Researcher: The target is ribosomal protein HS6-type (S12/L30/L7a) from Oscillospiraceae.

Target sequence: MSSNGKSGILSMSRKAGKIVMGMDMVKDACSLGNAKAVFTAADISEKSLKEVRYTCARYEVKLYALGMTMDEVALGLGKRVGVVAMTDAGFAKSCAKGLEEIVIDRNEFGI

Starting minibinder: SGYPYAEYFSLEYFFDLVDIVLRRESARARRTRRRVGAAVEKDPDSMERFLQAMEDYLVAGESASIEELLDRLDRIADEVENA

Predicted complex (target, then binder):
């Protein structure tokens, strides 16, 4: 009963080809303007979190905390990743519903 | 079996997906949406069949027909209503 209800929308977005998974693909989607929102696993490393926060700040993409571990994310996506980006506005809006937005101080990065 | 899938997909996110897919732009889409809701309420195990129909539609991408999806959703709803 611990699921926050995101596993299904993650799984469906993957099947629809509307999600990219992993830091490199997320950075690419952000830089190309394809990322509608970015989401992080709860147990992402501090280094990876800083990296994704920088990327989202640079390309002006909103970042959310999934409240799920990478193992829980893997149940929905079939792959253990710490960051994903939704590339469809509808899937992004649905996934972001009820999640905490990670506020980014652009001054932290000199932007 | 229905219980593993019910644990993965809350009703809230199921209906978000329905709304993403159908977009409620036509009277037919709105009617089918209501029928899907009633069907899942009557028989929660039917949710998997609706999910499969929507998944097939999404995977088909640009070649997909919304009218064929609506036909399929209505047929599933018919089966649940008549069970």
């Amino acid at each position: 009963m611990s699921s926050n209800g995101k596993s299904g929308i993650l799984s469906m977005s993957r099947k629809a080809g509307k999600i990219v998974m992993g830091m490199d693909m997320v950075k690419d989607a952000c830089s190309l303007g394809n990322a509608k929102a970015v989401f992080t696993a709860a147990d992402i490393s501090e280094k990876s979190l800083k990296e994704v926060r920088y990327t989202c700040a640079r390309y002006e993409v909103k970042l959310y905390a999934l409240g799920m571990t990478m193992d829980e994310v893997a149940l929905g996506l079939g792959k253990r990743v710490g960051v994903v980006a939704m590339t469809d506005a509808g899937f992004a809006k649905s996934c972001a519903k009820g999640l905490e937005e990670i506020v980014i101080d652009r001054n932290e990065f000199g932007i | 079996s229905g219980y593993p899938y019910a644990e993965y997909f809350s009703l809230e996110y199921f209906f978000d997906l329905v709304d993403i897919v159908l977009r409620r732009e036509s009277a037919r889409a709105r009617r089918t949406r209501r029928r899907v809701g009633a069907a899942v309420e009557k028989d929660p195990d039917s949710m998997e069949r609706f999910l499969q129909a929507m998944e097939d539609y999404l995977v088909a991408g640009e070649s997909a027909s919304i009218e064929e999806l609506l036909d399929r959703l209505d047929r599933i709803a018919d089966e649940v209503e008549n069970a």

Modeller: Every structure and effect on binding here is a computational prediction, and none has been measured.

Researcher: Would changing the binder's Y to I at position 13 strengthen its predicted grip?

Modeller: Yes, modelled binding strengthens. In helix 1, Y13 lies against the target's G5 and K6, hydrogen-bonding to K6. Isoleucine trades those contacts for the target's I9, so a nonpolar partner seems worth more here than the hydrogen bond. This mutant becomes the baseline.

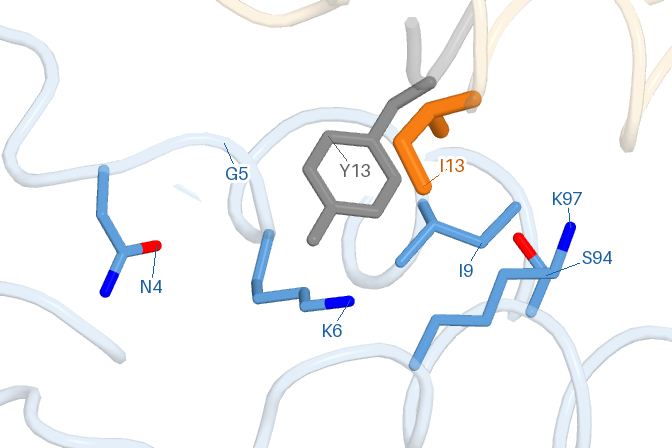
Y to I at position 13 near target G5, K6 and I9, with the old side chain gray, the new orange and target residues blue. These views use one predicted model apiece and draw its polar contacts as dashes; the text goes by what most predictions agree on, which may be fewer bonds.

Researcher: Would the mutant with L to Y at position 58 be expected to outcompete the baseline?

Modeller: No, it would probably lose badly. L58, in helix 3, rests on the target's M12 and A16. With tyrosine, no reliable bound arrangement emerges. The larger ring may fit this nonpolar patch poorly, so leucine stays.

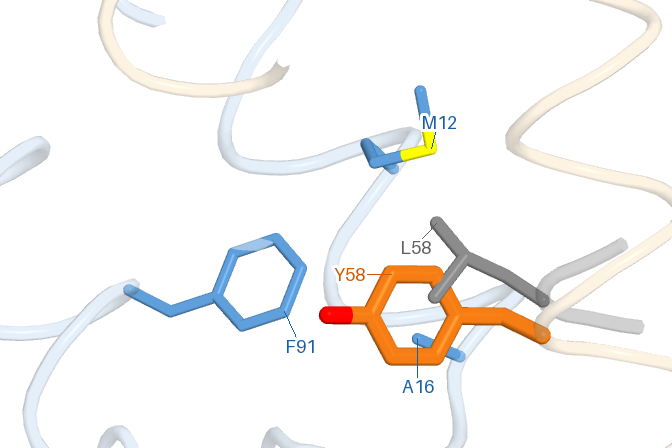
L to Y at position 58, with target M12, A16 and F91.

Researcher: Does I to M at position 20 strengthen predicted binding?

Modeller: No, it is predicted to get much weaker. I20, in helix 1, sits against the target's G90 and F91, whereas the methionine mutant cannot be placed with confidence. Both side chains are hydrophobic, which suggests that shape matters.

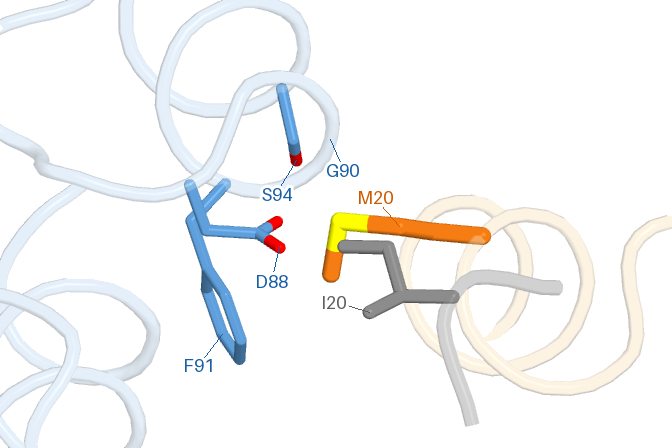
I to M at position 20, with target D88, G90, F91 and S94.

Researcher: Evaluate the effect of E to F at position 55 on computed affinity.

Modeller: Computed affinity falls sharply. E55, in helix 3, touches the target's M12 and K15 and forms a salt bridge with K15. Phenylalanine cannot pair with that charge, which may be why its docking is uncertain.

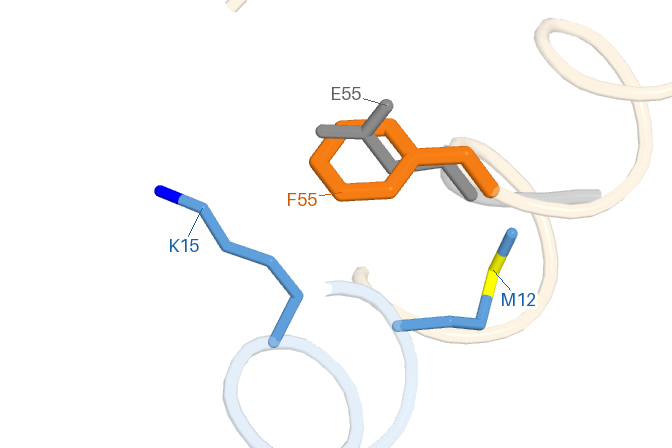
E to F at position 55, with target M12 and K15.

Researcher: Is the target predicted to be held less tightly after I to V at position 20 together with L to V at position 58?

Modeller: Yes, far less tightly in the prediction, with no dependable placement. The shorter valines may fall short of the target's G90 and F91 at one site and M12 and A16 at the other. Neither change can be blamed separately.

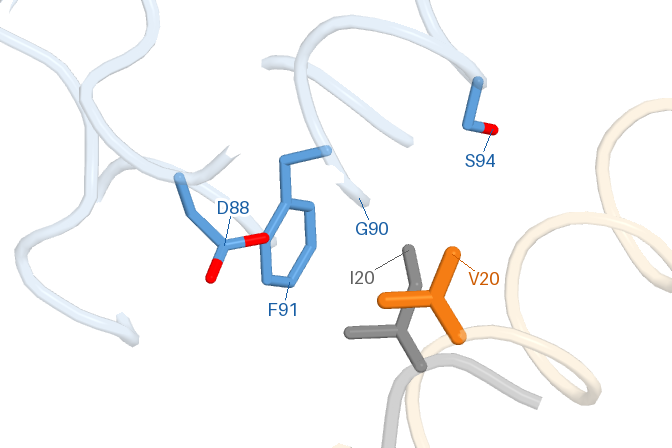
I to V at position 20, with target D88, G90, F91 and S94.

Researcher: Would F to H at position 9 strengthen the modelled grip?

Modeller: No, the modelled grip weakens. F9, in a binder loop, covers the target's G8 and M12. Histidine keeps no lasting contact and the binder shifts, perhaps because a smaller, polar ring suits that surface less.

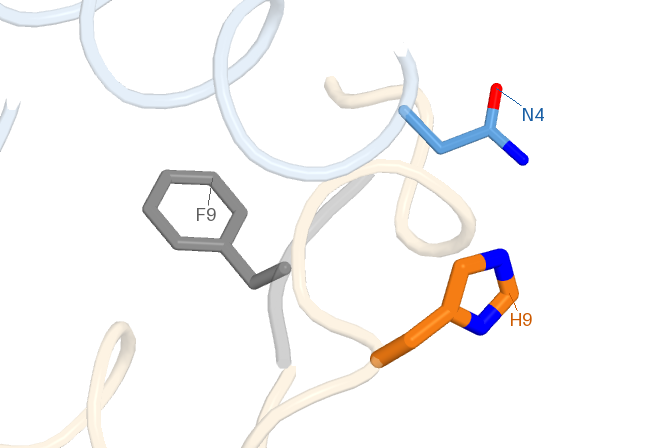
F to H at position 9 near target N4, with the old binder laid onto the new pose.

Researcher: Would the mutant with R to G at position 49 be expected to beat the baseline?

Modeller: Yes, plausibly by a wide margin. Neither residue at this helix 3 position touches the target consistently, so the contacts don't explain the gain. G49 joins I13 in the baseline.

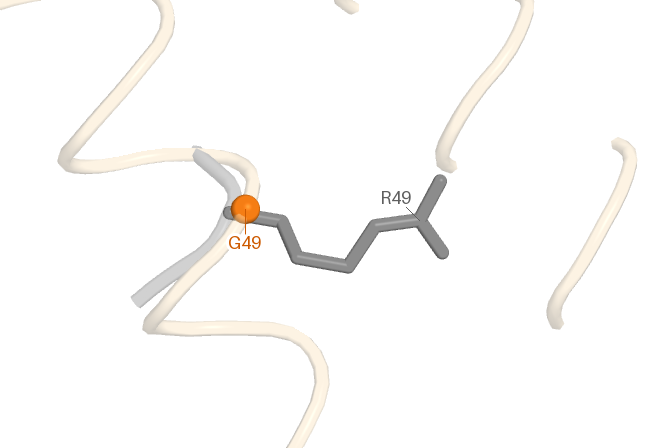
R to G at position 49, with no target residue close enough to draw.

Researcher: Does L to E at position 58 improve predicted binding?

Modeller: No, predicted binding gets far weaker, and the complex is no longer convincingly modelled. Glutamate would put a charge where leucine meets the target's nonpolar M12 and A16, which is probably costly.

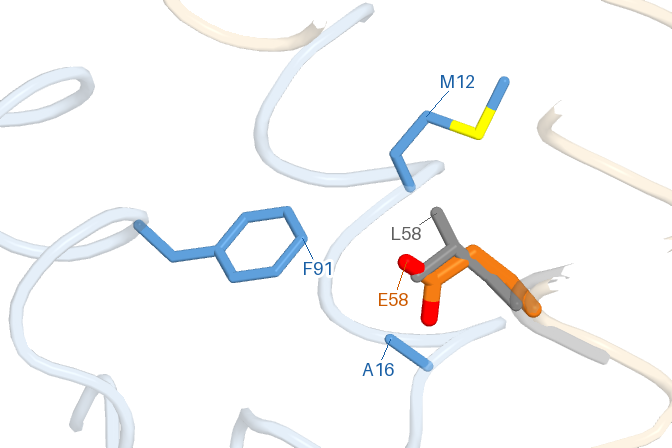
L to E at position 58 near target M12, A16 and F91, with the mutant laid onto the earlier design's pose.

Researcher: How does computed affinity respond to R to S at position 34 plus G to R at position 49?

Modeller: Computed affinity decreases. Neither position, in helices 2 and 3 respectively, has stable target contacts before or after. Undoing the helpful glycine could account for the loss, but the serine's own effect is unclear.

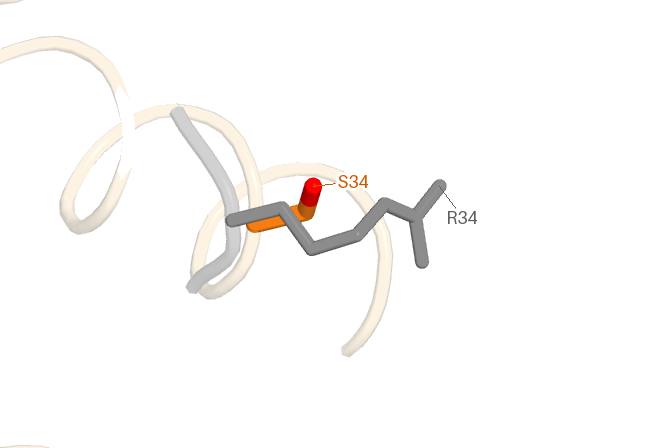
R to S at position 34, with no target residue within drawing range.

Researcher: Will modelled binding be looser after F to I at position 9?

Modeller: Yes, the model has it much looser. Isoleucine keeps contact with the target's G8 but loses M12, although the binder's L17 picks up the target's I9. Hydrophobicity alone seems insufficient without phenylalanine's reach.

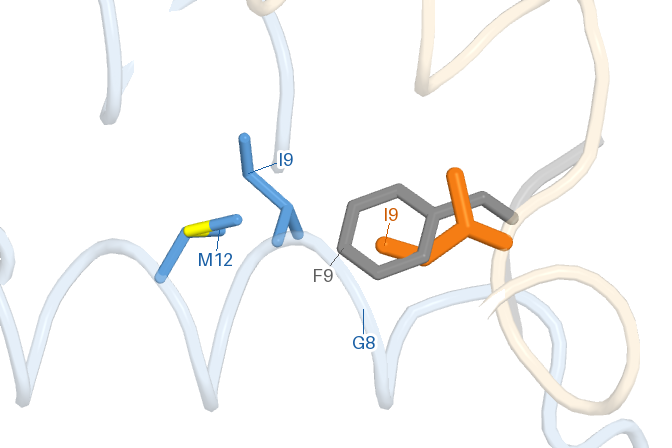
F to I at position 9, with target G8, I9 and M12.

Researcher: Would L to I at position 58 tighten the predicted grip?

Modeller: No, the predicted grip weakens greatly. The side chain moves from the target's M12 and A16 to K15 and A16. The two residues are the same size, so branching nearer the backbone probably spoils the fit.

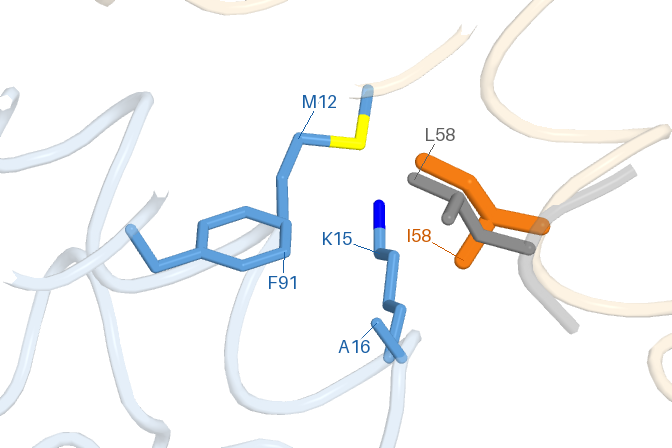
L to I at position 58, with target M12, K15, A16 and F91.

Researcher: Would the mutant with I to M at position 13 be expected to outcompete the baseline?

Modeller: Yes, plausibly it would. Methionine keeps isoleucine's contact with the target's I9 and adds K6 and G8. Its long, flexible side chain apparently follows this stretch of target helix better. M13 is carried forward.

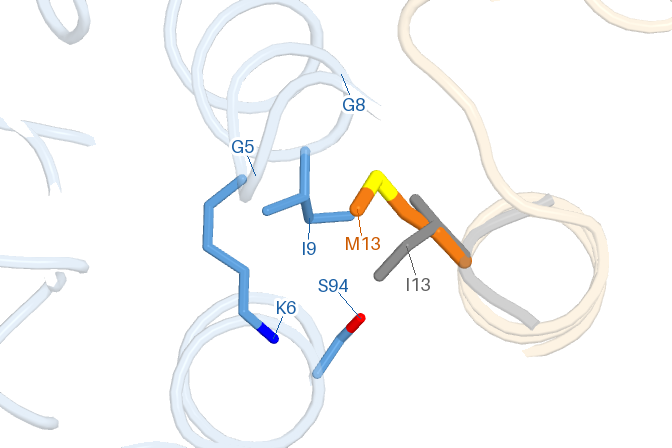
I to M at position 13, with target G5, K6, G8, I9 and S94.

Researcher: On this baseline, does L to Y at position 58 strengthen predicted binding?

Modeller: No, it is predicted to weaken. Here leucine rests only on the target's A16, while tyrosine reaches M12, A16 and F91, and the binder's Y5 gains M12. The added contacts don't explain the loss, and touching more need not mean fitting better.

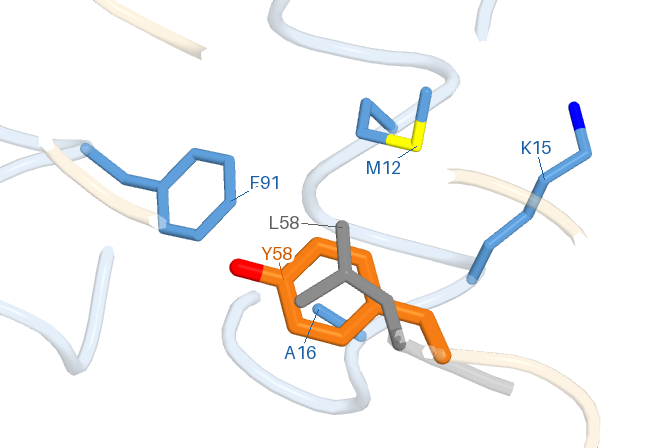
L to Y at position 58, with target M12, K15, A16 and F91.

Researcher: Evaluate the effect of Y to L at position 3 on computed affinity.

Modeller: Computed affinity drops. This loop position has no persistent target contact with either side chain, leaving the cause unclear. Tyrosine stays.

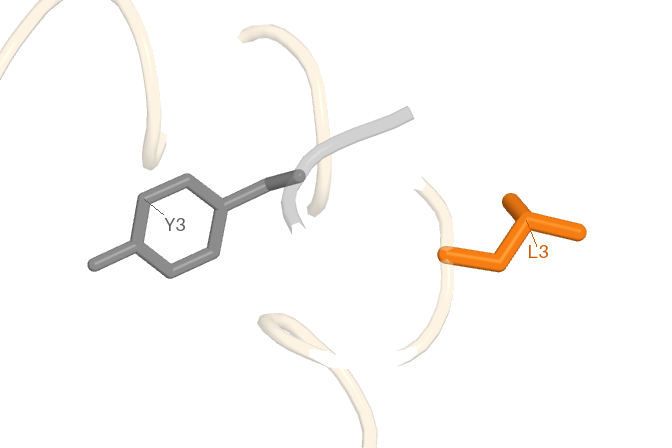
Y to L at position 3, with the old binder laid onto the new pose and no target residue near enough to draw.

Researcher: Is the target predicted to be bound less tightly after Y to I at position 5 with S to D at position 10?

Modeller: No, the prediction is tighter binding. Both are loop positions. Y5 grazes the target's K15 and I5 instead grazes M12, while S10 and D10 each just brush the target's S2. Such faint contacts explain little, and neither change earns the credit alone. Both enter the baseline.

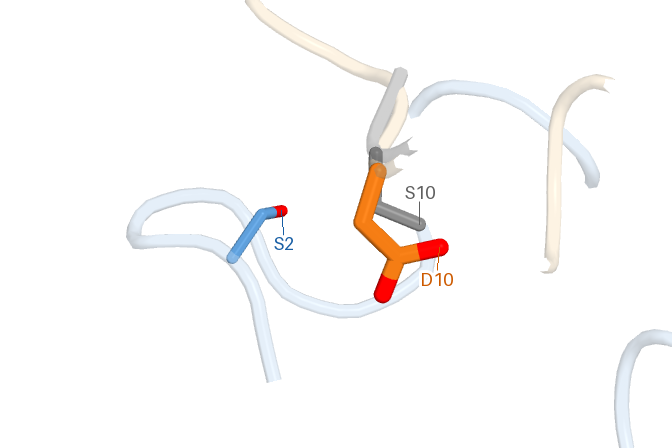
S to D at position 10, with target S2.

Researcher: Would F to V at position 9 with L to I at position 58 strengthen the modelled grip?

Modeller: No, the modelled grip is far weaker. Valine gives up the target's M12 and only skims S2 and G8, while I58 keeps M12 and A16 and adds K15. The binder's I5 and L17 gain the target's G8 and I9, respectively. The pair cannot be separated here, though isoleucine at either position also fared badly alone.

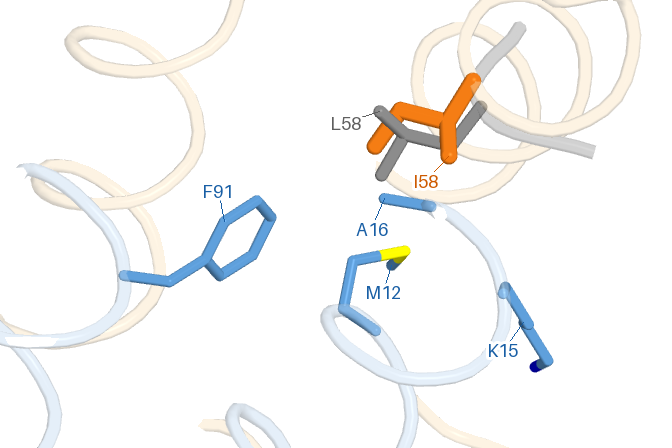
L to I at position 58, with target M12, K15, A16 and F91.

Researcher: Which design is best overall, and what does this target want?

Modeller: The best carries I5, D10, M13 and G49. It is predicted to bind far better than the start, with a confidently modelled interface.

Final sequence: SGYPIAEYFDLEMFFDLVDIVLRRESARARRTRRRVGAAVEKDPDSMEGFLQAMEDYLVAGESASIEELLDRLDRIADEVENA

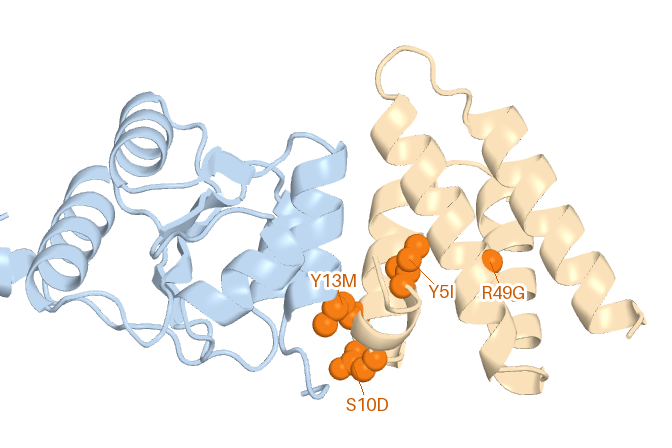
The final complex, with the target pale blue, the binder pale orange and side chains that differ from the start as orange spheres.

Modeller: The predictions favor closely fitted hydrophobic side chains around the target's M12 and F91. That means phenylalanine at binder position 9 over G8 and M12, isoleucine at 20 against G90 and F91, and leucine at 58 on M12 and A16. At 13, flexible methionine along K6, G8 and I9 does best of those tried. The binder's L17 on M12 and F91, and V59 on K15, add packing but are untested.

Acidic residues meet the target's lysines: E55 pairs with K15, and E12 and D16 with K97, with D16 also hydrogen-bonding to S94. The binder's E7 and Y8 make backbone hydrogen bonds to the target's N4 and G8. Of these, only E55 is tested.

The predictions also favor keeping Y3, G49 and the I5 and D10 pair, for reasons the contacts leave open. They argue against smaller side chains at 9, methionine at 20, swapping the charge at 55 for phenylalanine, and charge, an aromatic ring or branching next to the backbone at 58.